Researcher: The target is a DUF4160 domain-containing protein from Lentisphaerota.

Target sequence: MPIVFKYKNYSIRFFSNEEKRAHVHAVSKDGGEVKIWLTPHIKIAKIKGVNEDMVNEILSEVEKNKSQCMEVWNDFFGK

Starting minibinder: NILKKDLEKILKLVKKLKANRDDIKKQNKLFIQIWQILDKIEDRYPGSSAEAIAEDLSDLLEKVAYTDDDKEIDELIKEVKKAIKKA

All structures and shifts in binding here are predictions, not measurements.

What does the first candidate, I32M/D39E/Y66F, do?

Modeller: It gives a large predicted loss. The binder's Met32 keeps isoleucine's contacts and adds target Ile44, while Phe66 sits much as tyrosine does. Glu39 lacks aspartate's salt bridge to target Lys48, and binder Gln36 lets go of target Val50 and Asn51. The longer side chains may unsettle the fit along that loop, but no single change can be blamed.

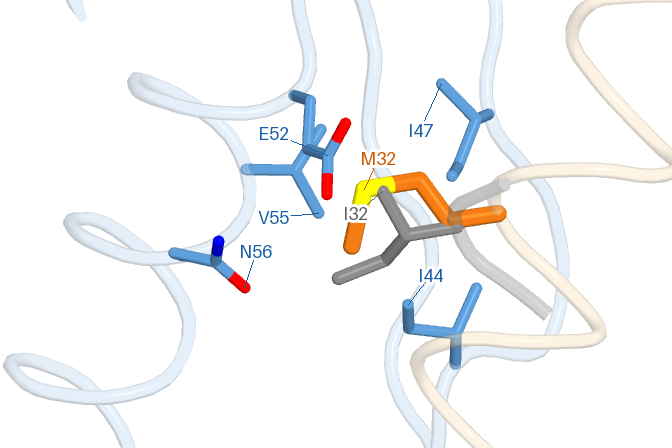
I32M, with the old side chain gray, the new one orange, and target residues including Ile44, Ile47 and Val55 blue. The close-ups each come from a single predicted structure, whose polar contacts are dashed; the discussion ignores those that don't recur across predictions.

Researcher: Back on the starting design, what about I24M/E42I/E62L?

Modeller: That is predicted to be strongly deleterious, with no reliable placement of the binder. Originally, its Ile24 rests on target His41, and its Glu42 and Glu62 pair with target Lys48 and Lys35. Hydrophobic replacements cannot form those salt bridges, which plausibly contributes.

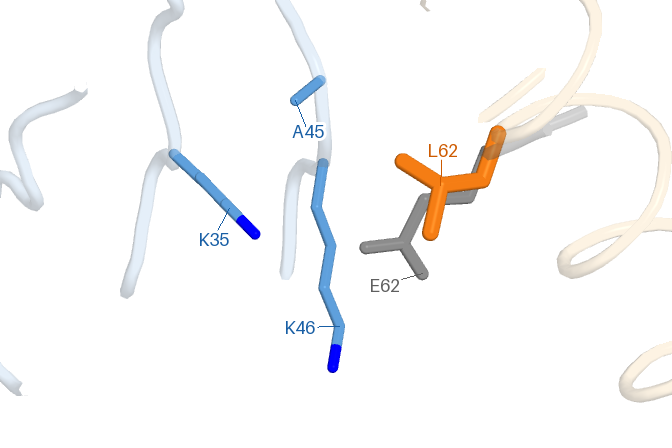
E62L beside target Lys35, Ala45 and Lys46.

Researcher: And I24T/N28W?

Modeller: Another large predicted loss, and the pose is uncertain. The binder's Asn28 hydrogen-bonds to the backbone of target Ile42 and Ile44. Tryptophan cannot reproduce an amide's bonding pattern and may be too bulky, while Thr24 offers target His41 less nonpolar surface.

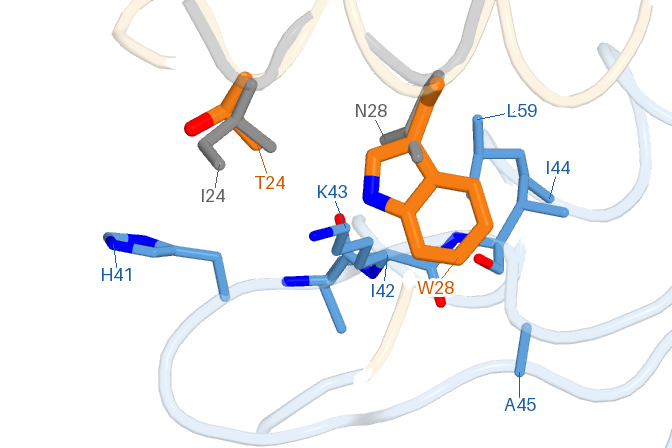
I24T/N28W overlaid on the earlier pose, near target His41, Ile42 and Ile44.

Researcher: How does W35E/A65S fare?

Modeller: It brings a predicted gain and becomes the current lead. In the binder's third helix, Ala65 touches target Lys43 and Ala45, whereas Ser65 hydrogen-bonds to target Trp37. In the second helix, Trp35 covers target Ala45, Lys46 and Ile47, while Glu35 reaches only Ile47. The new hydrogen bond may outweigh the lost packing, or removing a bulky ring may let the helices settle.

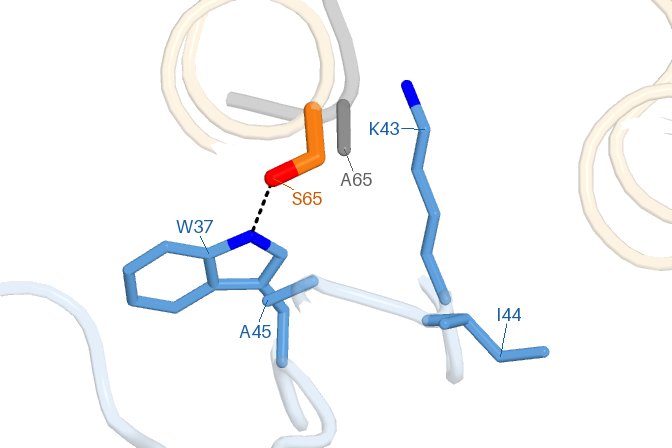
A65S with target Trp37, Lys43, Ile44 and Ala45.

Researcher: What happens when that lead takes N28G/E62D?

Modeller: The predicted loss is large, and no dependable pose emerges. Glycine removes binder Asn28's hydrogen-bonding amide and tends to weaken helices. Binder Glu62 bridges target Lys35 and Lys46, which the shorter aspartate may struggle to reach.

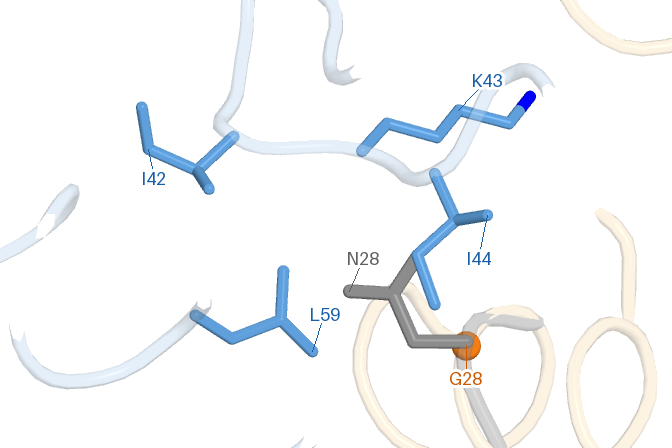
N28G overlaid on the earlier pose, near target Ile42, Ile44 and Leu59.

Researcher: What about F31Y/D39Q/S65Y?

Modeller: It is predicted to be highly deleterious, leaving the binder's position unresolved. In the current lead, Phe31 leans on target Ile44, Asp39 bonds to the backbone of target Gly49, and Ser65 to target Trp37. Crowding by either tyrosine is a possible cause.

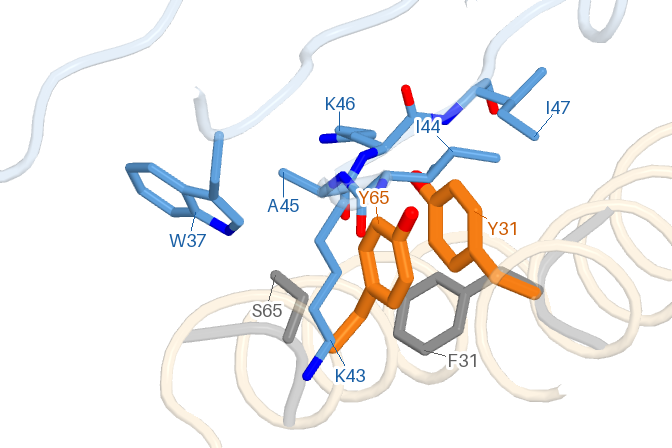
F31Y/S65Y overlaid on the earlier pose, with target Trp37 and Lys43 through Ile47.

Researcher: And Q27R/E62A?

Modeller: This also gives a large predicted loss. Binder Gln27 only grazes target Lys43, and Arg27 finds no lasting partner. Binder Ala62 still touches target Ala45 but forfeits the salt bridges to Lys35 and Lys46, making the missing charge the likelier explanation.

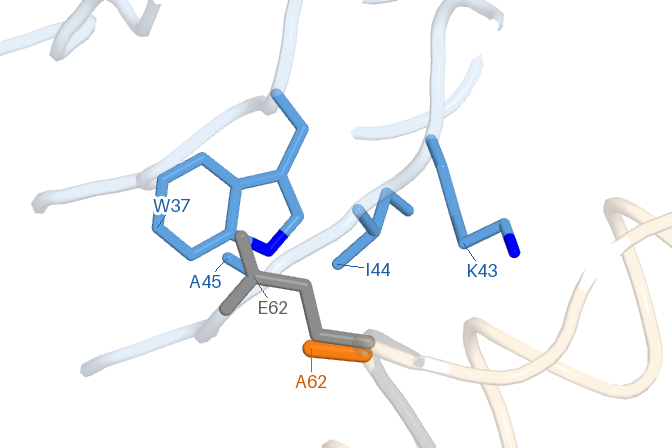
E62A near target Trp37 and Ala45, with the old binder overlaid on the new pose.

Researcher: What does Q36R/D39Q do?

Modeller: It is predicted to be neutral, so the current lead stays. Binder position 36 trades packing against target Glu52 for a salt bridge with it, and Gln39 preserves the bond to target Gly49's backbone. Surface ion pairs compete with water, perhaps explaining the lack of benefit.

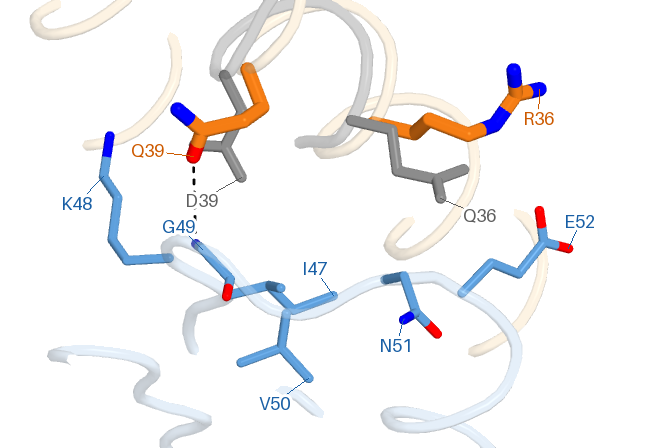
Q36R/D39Q along target Ile47 through Glu52.

Researcher: How about R21K/Q36M/D39N?

Modeller: That is predicted to be beneficial, and all three changes carry forward. Binder Met36 extends its packing from target Glu52 to Ile47 and Asn51. Binder Asn39 bonds to the backbone of target Ile47 as well as Gly49, plausibly because its amide can donate hydrogen bonds, unlike aspartate's carboxylate. Binder position 21, in a loop, has no persistent contact either way.

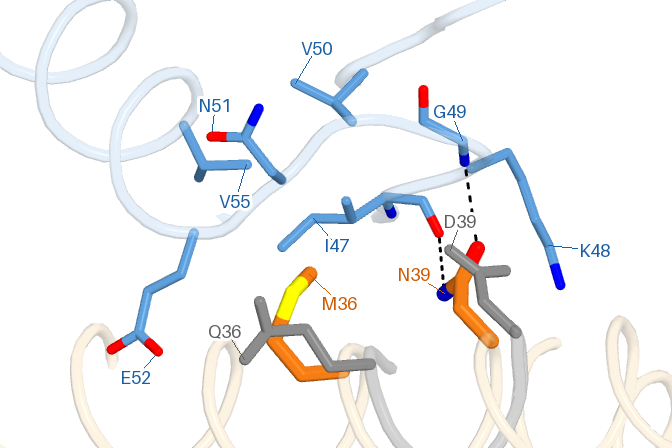
Q36M/D39N with target Ile47, Gly49, Asn51 and Glu52.

Researcher: And F31L/E35Y on top of those?

Modeller: A predicted gain makes this the current lead. Binder Leu31 keeps the contact with target Ile44 and adds Lys43. Where glutamate meets only target Ile47, binder Tyr35 lies along the strand from Ile44 to Ile47 and hydrogen-bonds to Ala45's backbone. Both changes may help by covering the strand more fully.

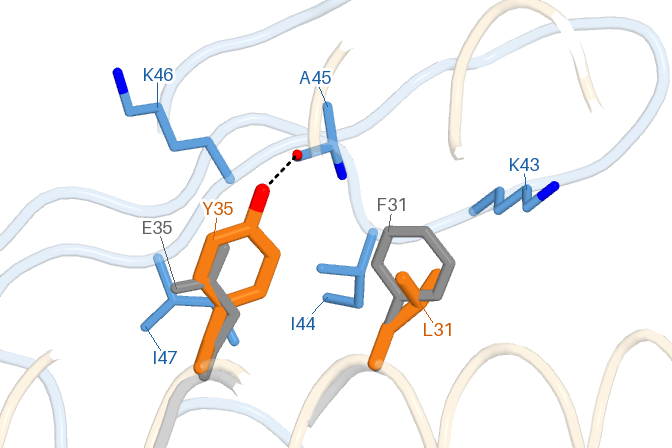
F31L/E35Y against target Lys43 through Ile47.

Researcher: What comes of Y66I/D68Y?

Modeller: A predicted loss. Binder Ile66 retains its backbone bond to target Arg21 and its contact with Trp37, but no longer packs against Arg21. Binder Tyr68 rests on target Lys43, which aspartate only brushes, while binder Ser65 loses its backbone bond to that lysine. The added contact apparently fails to repay the disturbance.

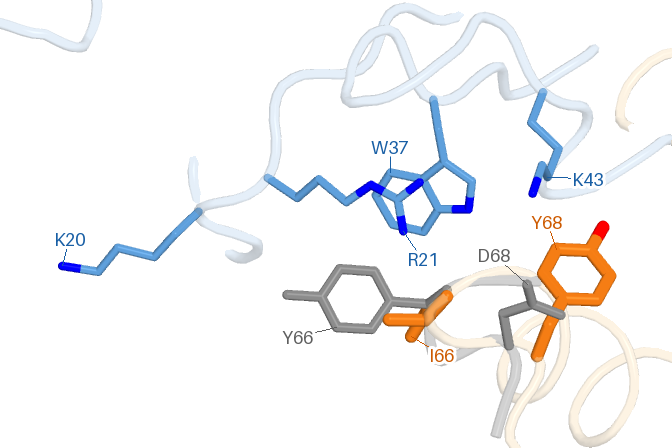
Y66I/D68Y near target Arg21, Trp37 and Lys43.

Researcher: And R44L/Y66A?

Modeller: Predicted binding is essentially unchanged, and neither change is kept. Binder position 44 has no steady partner before or after. Binder Ala66 keeps and loses the same contacts as isoleucine, so packing against target Arg21 seems dispensable. The previous loss may instead reflect Tyr68 or isoleucine's branched shape.

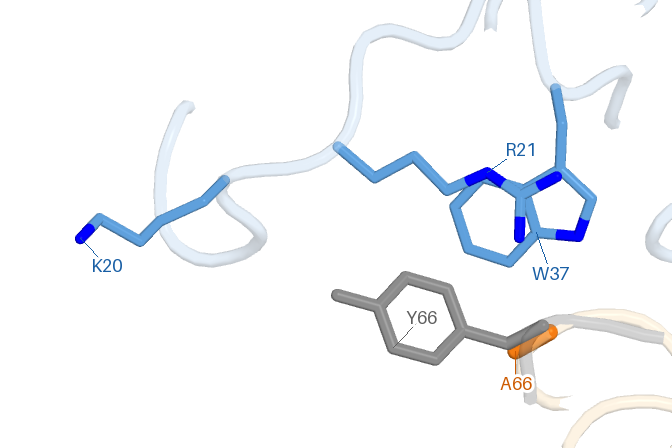
Y66A with target Lys20, Arg21 and Trp37.

Researcher: What about L7F/I24V/D56L?

Modeller: This candidate is predicted to be neutral and is set aside. Binder positions 7 and 56 make no sustained target contact, and the smaller Val24 keeps target His41 but drops Lys43. Binder Glu62 also loses its salt bridge to target Lys46, suggesting that this particular pairing can be spared.

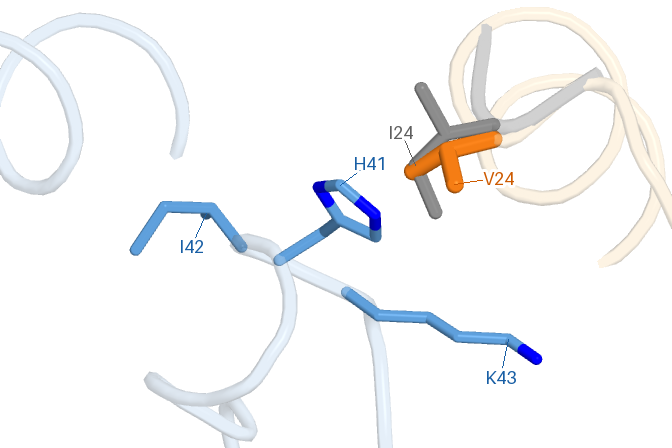
I24V beside target His41, Ile42 and Lys43.

Researcher: How does Y35M/M36N compare with the current lead?

Modeller: It is predicted to be deleterious. Binder Met35 still covers the strand but lacks the hydrogen bond to target Ala45. The short, polar Asn36 gives up methionine's packing and merely skims target Val50 and Glu52. Binder Asn39 and Asp59 also lose their links to target Gly49 and Lys46, so the cost may be spread out.

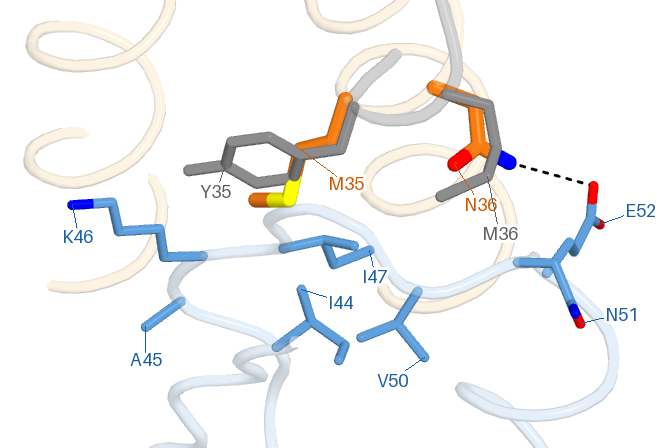
Y35M/M36N with target Ile44 through Ile47 and Val50 through Glu52.

Researcher: And Y35T/N39Q?

Modeller: Again there is a predicted loss. Binder Thr35 reaches only target Ile47. Binder Gln39 touches target Lys48 and keeps the Gly49 backbone bond, but misses the one to Ile47. Binder Asp59 and Glu62 both lose their salt bridges to target Lys46, suggesting a generally looser hold on the strand.

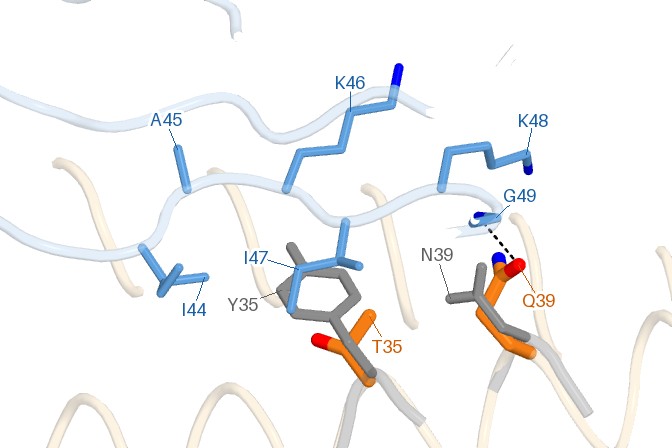
Y35T/N39Q along target Ile44 through Gly49.

Researcher: What does Y35E/S65T do?

Modeller: It is predicted to be neutral, so the current lead stands. Binder Glu35 retreats to target Ile47 alone. Binder Thr65 keeps the bond to target Trp37, exchanges those to Lys43 and Ile44 for one to Arg21, and packs against Lys43. Either threonine compensates, or Tyr35 matters less than its contacts suggest.

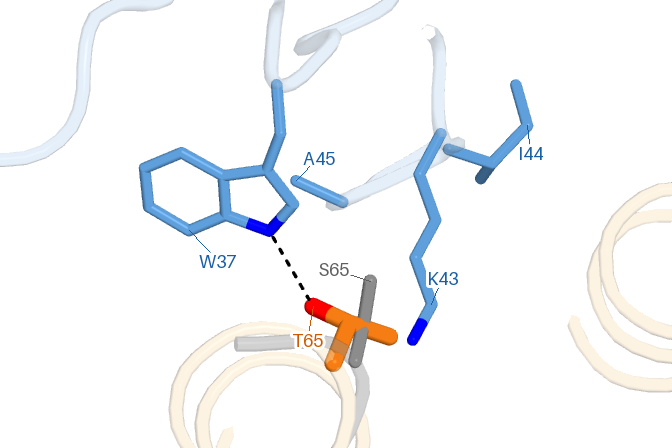
S65T with target Trp37, Lys43, Ile44 and Ala45.

Researcher: Which design is best overall?

Modeller: The one reached with F31L/E35Y, which shows a large predicted gain over the start and a confidently modelled interface. Altogether it carries R21K/F31L/W35Y/Q36M/D39N/A65S.

Final sequence: NILKKDLEKILKLVKKLKANKDDIKKQNKLLIQIYMILNKIEDRYPGSSAEAIAEDLSDLLEKVSYTDDDKEIDELIKEVKKAIKKA

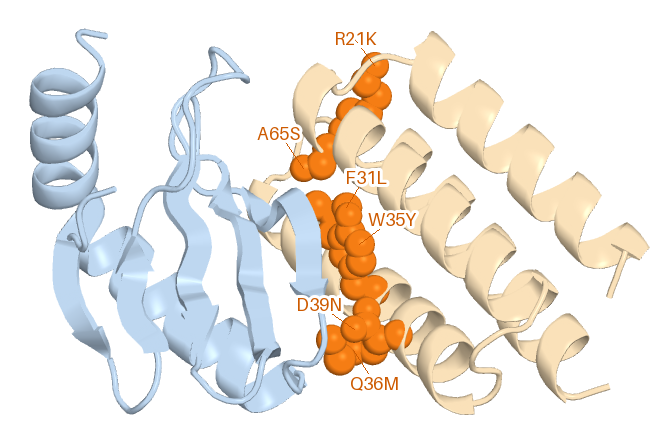
The final complex, with the target pale blue, the binder pale orange and side chains that differ from the start as orange spheres.

Researcher: So what does this target want from a binder?

Modeller: The predictions favor a helix lying along the target's Lys43 to Lys48 strand, though the changes come in groups, so individual roles are inferred. Short amides at binder positions 28 and 39 hydrogen-bond to the target's backbone. Between them, Leu31, Ile32, Tyr35 and Met36 cover the surface around target Ile44 and Ile47, although glutamate at 35 is tolerated alongside Thr65.

They also favor acidic side chains at binder positions 42, 59 and especially 62, facing target Lys48, Lys46 and Lys35, and a small hydroxyl side chain at 65 for target Trp37. The binder appears to tolerate valine at 24 and alanine at 66.

The changes to avoid are those that accompany predicted losses: removing or shortening the acids that pair with those lysines at 42 and 62, replacing Asn28 with glycine or tryptophan, putting a bulky ring at 65, or shrinking 35 and 36 together.